# Designing a nanobody against YbeY

The target is endoribonuclease YbeY from Acholeplasmataceae: MRKIMKINLFLEVKEEFAFEDLIKKIAKLFKDKKSLSLIIVNDKQMRDINFQYRDLDKTTDVLSFPDTEEDYLGDIFISLDKVKLQAVEYEHSEMEEFARLLIHGILHLVGYDHIKDEDHEVMVKKEEELLKKLFG

The starting nanobody, numbered sequentially along its chain, is: EVKLVESGGGLVQPGGSLRLSCAASGSDDNLYLMGWYRQTPGKQRDLVADILGRVFTNYGDSVKGRFTISRDNTKNTVYLQMNSLKPEDTAVYYCYGRYNYDDEYWGQGTQVTVSS

Backbone model:
């Protein structure tokens, strides 16, 4: 059995990717030891995924696709373009922005839901707790 | 090292169906993009279908609505269900996979022949 969550990283972009060690640290924050796939895309690719699956012809920063199969949580897509843009917009590092998006995506896969206001507050509080553990 | 093994090809009459399978072996890591290309004599390999992860599918225009790609992540296996087959679908079908943008792998191919 795995001692930590397994995050299988797939790069669909050509640019250098600097967050492999951060992914390992984030995986240690979760009790769930199942695997998931993390796919790094650009905004054009994200727009195509969002259109095909959700019928929305626009880009976004993170998409999570939960799965109910044994030992598998699902797929997370993160736009590297959005990480860069939003890090500037929110005045923090790309590392911090990437961590926020990945933690958000994982919380969706493990069953957090923010459709109701109460559920949203629980999810945001959990995200903040995990980010604090990660960065101090 | 990754190896892709195709199965399920053969001879079928027009209007018939076939199901191709491709199993990846030789690595503990899953191939995230898997799919199928086909080639007729004298032409380049053309995309038939691919699937990224479990959800993002692409199809060649000539097969949309007739072919369905699917995947079993637990077995690192991809399937191509081919319905309403036409003579122009006759080709060698190659399994294709990759981990990242540059790490491509190809199967040896399986012949599909659609003829009366």
């Amino acid at each position: 059995m795995r001692k930590i969550m397994k995050i299988n990283l797939f790069l669909e972009v050509k640019e250098e990717f600097a967050f492999e060690d951060l992914i390992k640290k984030i995986a240690k924050l979760f009790k769930d030891k199942k695997s998931l796939s993390l796919i790094i895309v650009n905004d054009k690719q994200m727009r195509d995924i969002n259109f095909q699956y959700r019928d929305l012809d626009k880009t976004t920063d993170v998409l999570s696709f939960p799965d109910t199969e044994e030992d598998y949580l699902g797929d997370i897509f993160i736009s590297l373009d959005k990480v860069k843009l939003q890090a500037v917009e929110y005045e923090h590092s790309e590392m911090e922005e990437f961590a926020r998006l990945l933690i958000h995506g994982i919380l969706h896969l493990v069953g957090y839901d923010h459709i109701k206001d109460e559920d949203h507050e629980v999810m945001v509080k959990k995200e903040e707790e995990l980010l604090k553990k990660l960065f101090g | 090292e990754v190896k892709l093994v195709e199965s399920g090809g053969g001879l079928v009459q027009p209007g018939g169906s076939l199901r191709l399978s491709c199993a990846a072996s030789g690595s503990d890591d899953n191939l995230y993009l898997m799919g199928w290309y086909r080639q007729t004599p004298g032409k380049q390999r053309d995309l038939v279908a691919d699937i990224l992860g479990r959800v993002f599918t692409n199809y060649g225009d000539s097969v949309k609505g007739r072919f369905t790609i699917s995947r079993d992540n637990t077995k690192n296996t991809v399937y191509l269900q081919m319905n309403s087959l036409k003579p122009e679908d006759t080709a060698v079908y190659y399994c294709y996979g990759r981990y990242n943008y540059d790490d491509e792998y190809w199967g040896q191919g399986t012949q599909v022949t659609v003829s009366s």

All structures here are computed, and each outcome reflects a prediction about the interface rather than a measured affinity.

## Positions across the binder's loops

The first mutant combines D29S in CDR1 with T57Y in CDR2, and it outperforms the start in silico. The starting design has no reliable docked arrangement, so there are no old contacts to compare. Binder Y57 now makes a backbone hydrogen bond to target Q52, while binder S29 has no consistent partner. Since the mutations arrive together, neither can take the credit alone. Both are carried forward in the best design so far.

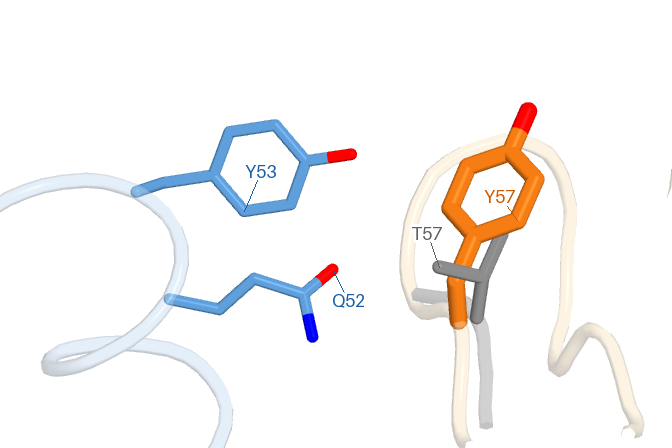
T57Y beside target Q52 and Y53, with the old side chain in gray, the new one in orange and target residues in blue. The close-ups each come from a single predicted structure, whose polar contacts are dashed; the discussion ignores those that don't recur across predictions.

With N100L in CDR3, the modelled interaction gets much weaker. Binder N100 hydrogen-bonds to the backbone of target L11, whereas the leucine mutant cannot be placed with confidence. Leucine is close to asparagine in size but has no polar side-chain atoms, so the likely cost is the missing partner for the target's backbone. N100 stays.

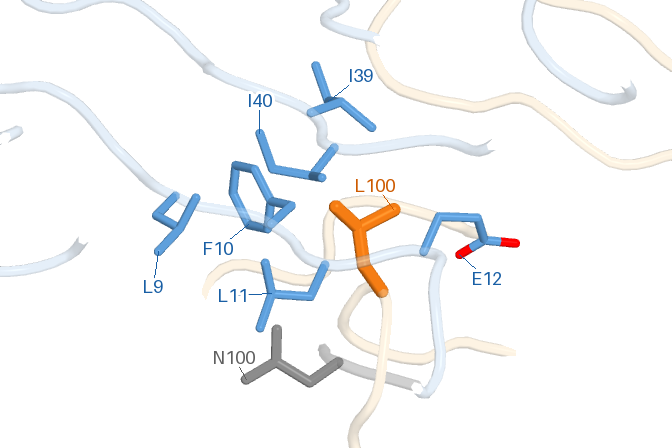
N100L, overlaid on the earlier pose, near target F10, L11 and E12.

G53K in CDR2 underperforms the best design so far in silico. Binder G53 only grazes target D75, and with lysine the docking becomes uncertain. A positive charge might seem well suited to a nearby aspartate, but this design may be unable to accommodate the long side chain. The mutation is set aside.

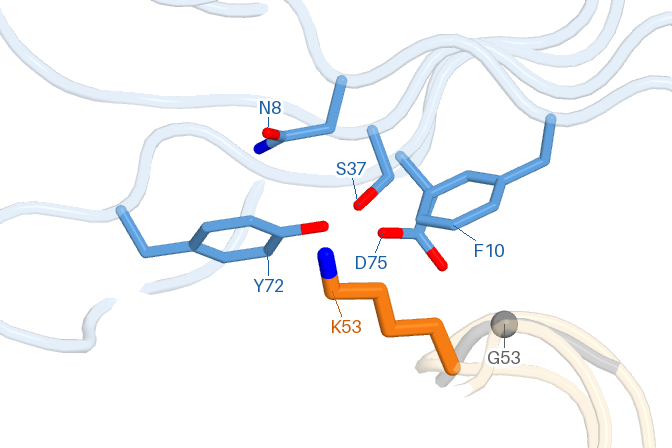
G53K, overlaid on the earlier pose, near target S37, Y72 and D75.

Pairing L33M in CDR1 with G53S also weakens the modelled interaction. Binder L33 lightly brushes target E12, as G53 does target D75, and the double mutant has no dependable pose. Such marginal contacts explain little, and the effects of the methionine and the serine cannot be separated. Neither is kept.

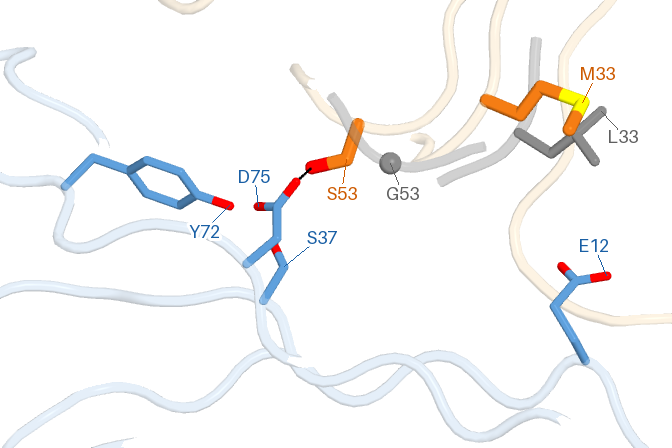
G53S and L33M with target E12, S37, Y72 and D75.

## CDR2 and the target's helix

The V55Y mutant underperforms in silico. Binder V55 makes a backbone hydrogen bond to target Y53 and nestles against target Y53, F65 and F77. Tyrosine keeps the Y53 and F65 contacts, reaches target D75 and hydrogen-bonds to target D67, but it loses F77. A compact nonpolar side chain seems to suit this aromatic cluster better than a long one reaching toward polar neighbors. Valine is retained.

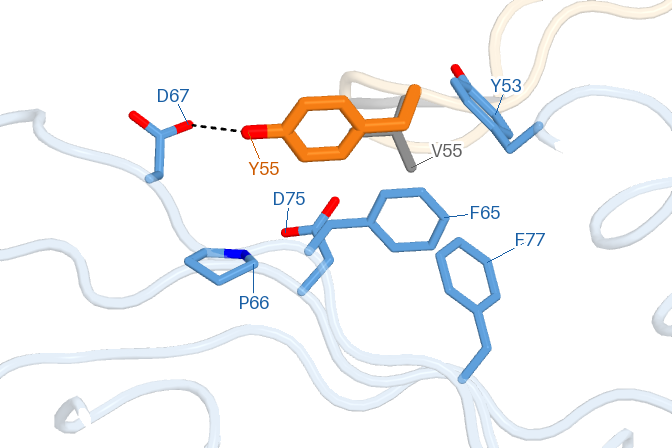
V55Y among target Y53, F65, D67, D75 and F77.

Next comes Y57N, and the modelled interaction gets weaker. Both residues make the same backbone hydrogen bond to target Q52, so the contacts do not explain the difference. The result does show that tyrosine is preferred to asparagine for some reason beyond that bond, and binder Y57 remains.

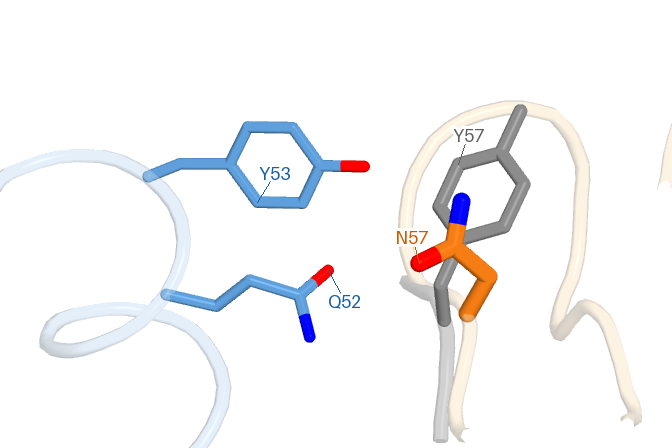
Y57N next to target Q52 and Y53.

F56Y adds just a hydroxyl group, and the mutant underperforms in silico. Binder F56 lies against D48, I49 and Q52 on the target's helix, while tyrosine keeps only D48 and I49. Over in CDR3, binder N100 and Y101 also lose their hydrogen bonds to target L11. The hydroxyl may shift the whole nanobody enough to disturb that other patch. It is not adopted.

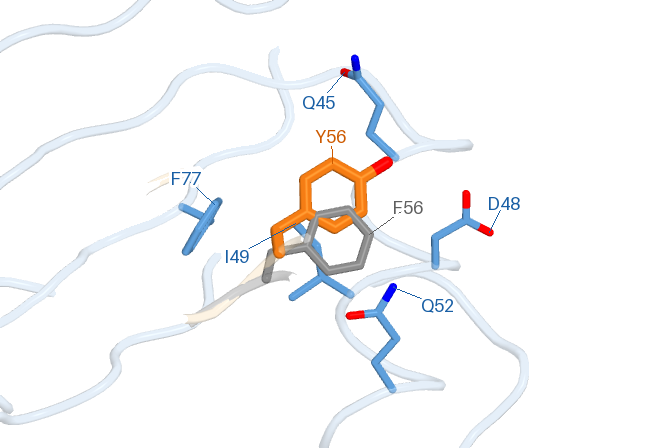
F56Y against target D48, I49 and Q52.

When F56M is combined with N100G, the modelled interaction becomes far weaker. No trustworthy pose remains to replace the packing of binder F56 on the helix or the hydrogen bond from binder N100 to target L11. Methionine trades a flat ring for a flexible chain, and glycine removes the amide altogether. Either could be responsible, although the loss agrees with the N100L result. Both are dropped.

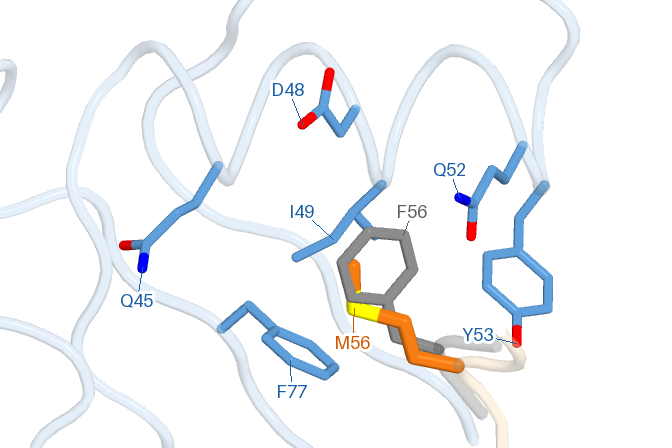
F56M near target D48, I49, Q52 and F77.

## The surface around target F10 and E12

A mutant carrying Y32W in CDR1 and L52V in CDR2 underperforms in silico. Beforehand, binder Y32 rests on target F10, and binder L52 on target E12 and F77. Afterward, the nanobody's placement is uncertain. Tryptophan could crowd its site or valine could fall short of its partners, but this pair cannot tell us which. The best design so far is unchanged.

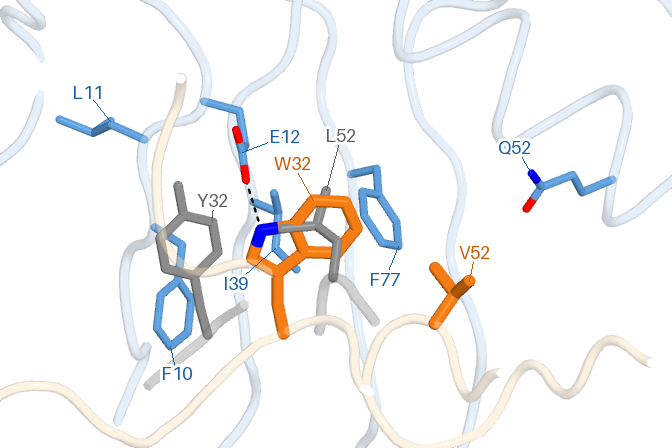
Y32W and L52V with target F10, E12, I39 and F77.

With Y32A, the modelled interaction gets much stronger. Alanine still contacts target F10, and CDR3 gains packing, with binder N100 against target L11 and binder Y101 against target E12. A plausible reading is that the tyrosine ring holds the surfaces apart and a methyl group lets them close. That would also fit the result for the tryptophan-containing mutant. Y32A joins the best design so far.

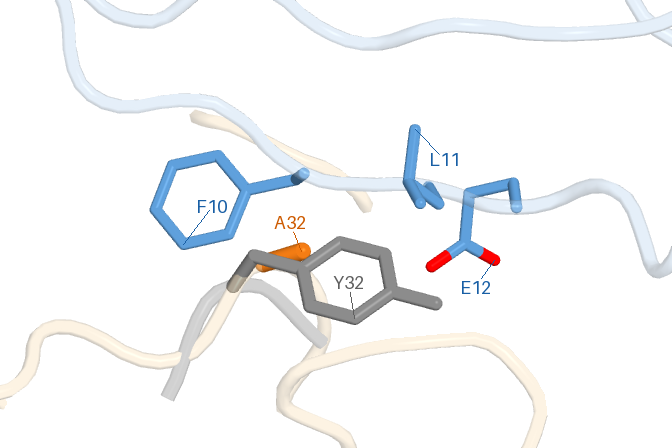
Y32A beside target F10, L11 and E12.

L52Y underperforms this updated design by a wide margin in silico. Binder L52 packs against target E12, I39 and F77. Tyrosine gives up I39 and adds a hydrogen bond to E12. Elsewhere, binder K75 in the framework gains hydrogen bonds to target S37 and Y72, while binder R54 leaves Y72. These scattered changes suggest that the larger ring tilts the nanobody, at a cost the added hydrogen bonds do not repay. Leucine stays.

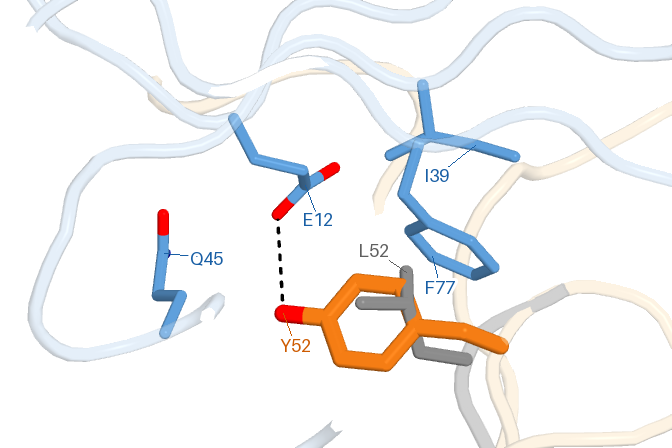
L52Y among target E12, I39 and F77.

## CDR2 and the target's acidic residues

R54K leaves the modelled interaction essentially unchanged. Binder R54 forms a salt bridge with target E69, lies against target Y72 and makes a backbone hydrogen bond to target D75. Lysine keeps the E69 and D75 interactions and exchanges Y72 for packing and a salt bridge with target D67. Binder Y57 also settles against target Q52 and binder N73 hydrogen-bonds to target Y72, but binder D72 approaches the like-charged target E69. Gains and losses may cancel, and either positive side chain seems acceptable. Arginine is kept.

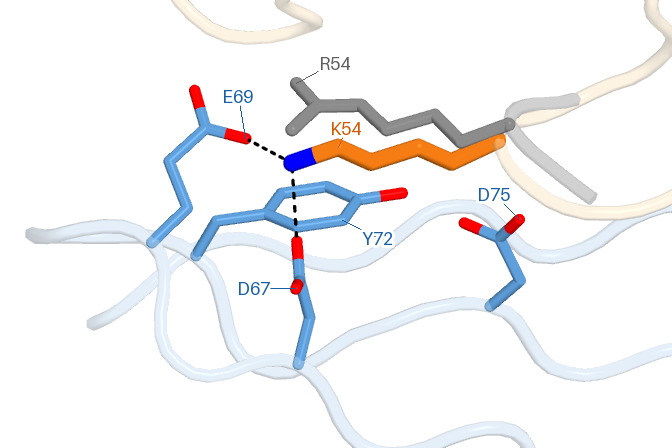
R54K with target D67, E69, Y72 and D75.

The combination of G53Q and F56G strongly underperforms in silico. Where binder G53 merely skims target I39 and D75, glutamine packs against both and against target S37, and binder R54 gains a salt bridge with D75. Glycine at binder position 56, however, loses the ring's packing on the helix and retains only a faint contact with target Q52. That loss is the likelier cause, though neither mutation is tested alone. Neither is carried forward.

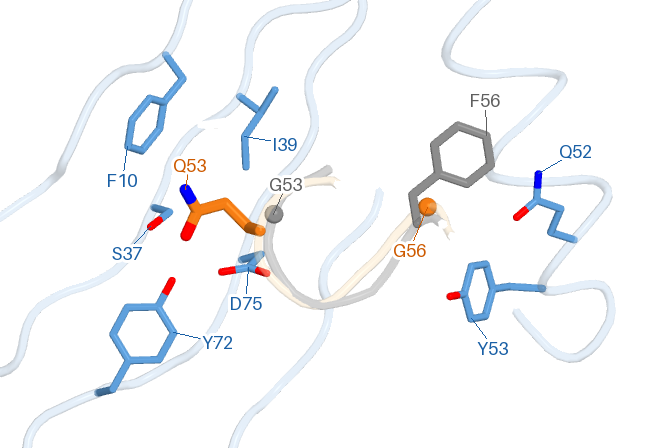
G53Q and F56G with target S37, I39, Q52 and D75.

G53K is now made on the design containing A32, and the modelled interaction gets stronger. Lysine replaces glycine's glancing contacts with packing against target S37, I39 and D75, with no salt bridge of its own. Binder V55 gains contact with target D75, and binder Y57 with target Q52. In exchange, binder L52 leaves target I39, binder R54 loses target Y72 and its backbone bond to D75, and binder D72 nears target E69.

The earlier G53K mutant differs from this one only in having tyrosine at binder position 32. Perhaps removing that ring lets the nanobody sit so that lysine can fill the space over the target's strands. A mutation's value depends on its background, and here K53 becomes part of the best design so far.

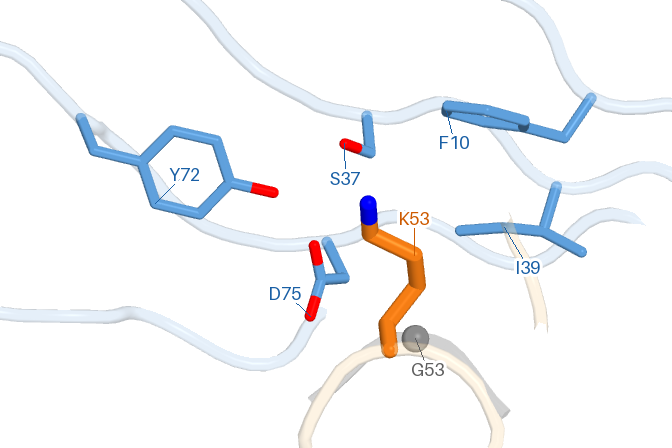
G53K near target S37, I39 and D75.

## CDR3 and the target's backbone

For Y101I, the result in silico is about even. Binder Y101 makes a backbone-to-backbone hydrogen bond with target L11 and lies along target E12, V13 and K14. Isoleucine preserves everything but the V13 contact. The main-chain bond needs no aromatic ring, which may explain the tolerance. Tyrosine is retained.

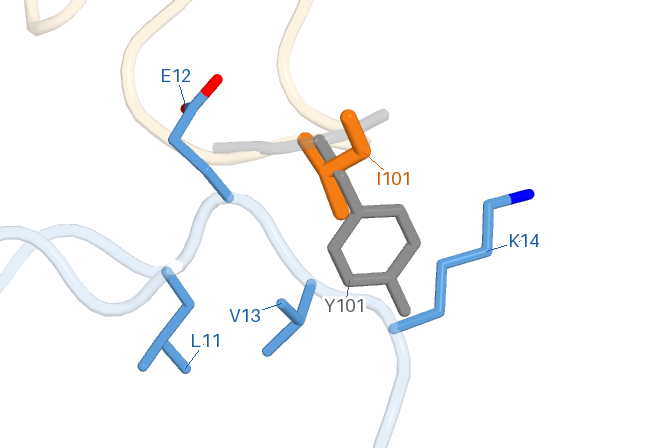
Y101I alongside target L11, E12, V13 and K14.

## What YbeY wants from a binder

The best design overall carries D29S, Y32A, G53K and T57Y. It far outperforms the start in silico and has a confidently predicted interface.

Its sequence is: EVKLVESGGGLVQPGGSLRLSCAASGSDSNLALMGWYRQTPGKQRDLVADILKRVFYNYGDSVKGRFTISRDNTKNTVYLQMNSLKPEDTAVYYCYGRYNYDDEYWGQGTQVTVSS

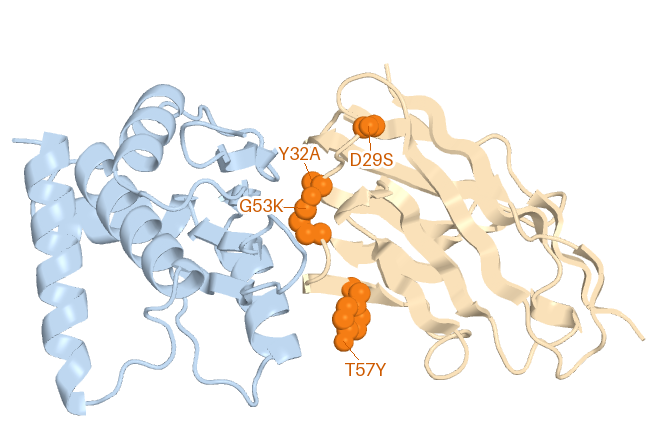
The whole final complex, with the target in pale blue, the binder in pale orange and side chains that differ from the start as orange spheres.

The predictions favor a binder whose CDR2 spans the target's helix and neighboring strands. They favor leucine at binder position 52 against target E12 and F77, compact valine at 55 among target Y53, F65 and F77, and phenylalanine at 56 on target D48, I49 and Q52. Tyrosine is preferred to asparagine at 57, beside target Q52. Either arginine or lysine serves at binder position 54, facing target D67 and E69. Lysine at 53 helps cover target S37, I39 and D75, but is favored only with alanine at 32.

Around target F10 to K14, the predictions favor that small residue at binder position 32 and asparagine at 100 to hydrogen-bond with the backbone of target L11. Binder position 101 pairs through its own backbone and accepts tyrosine or isoleucine. Binder R98 forms a salt bridge with target E12 and binder Y99 rests on target F10, though neither is tested by mutation.

The modelled results argue against a bulky ring at binder position 32, tyrosine at 52, 55 or 56, and removal of the amide at 100. Extra hydrogen bonds do not appear to compensate for disturbed packing on this target.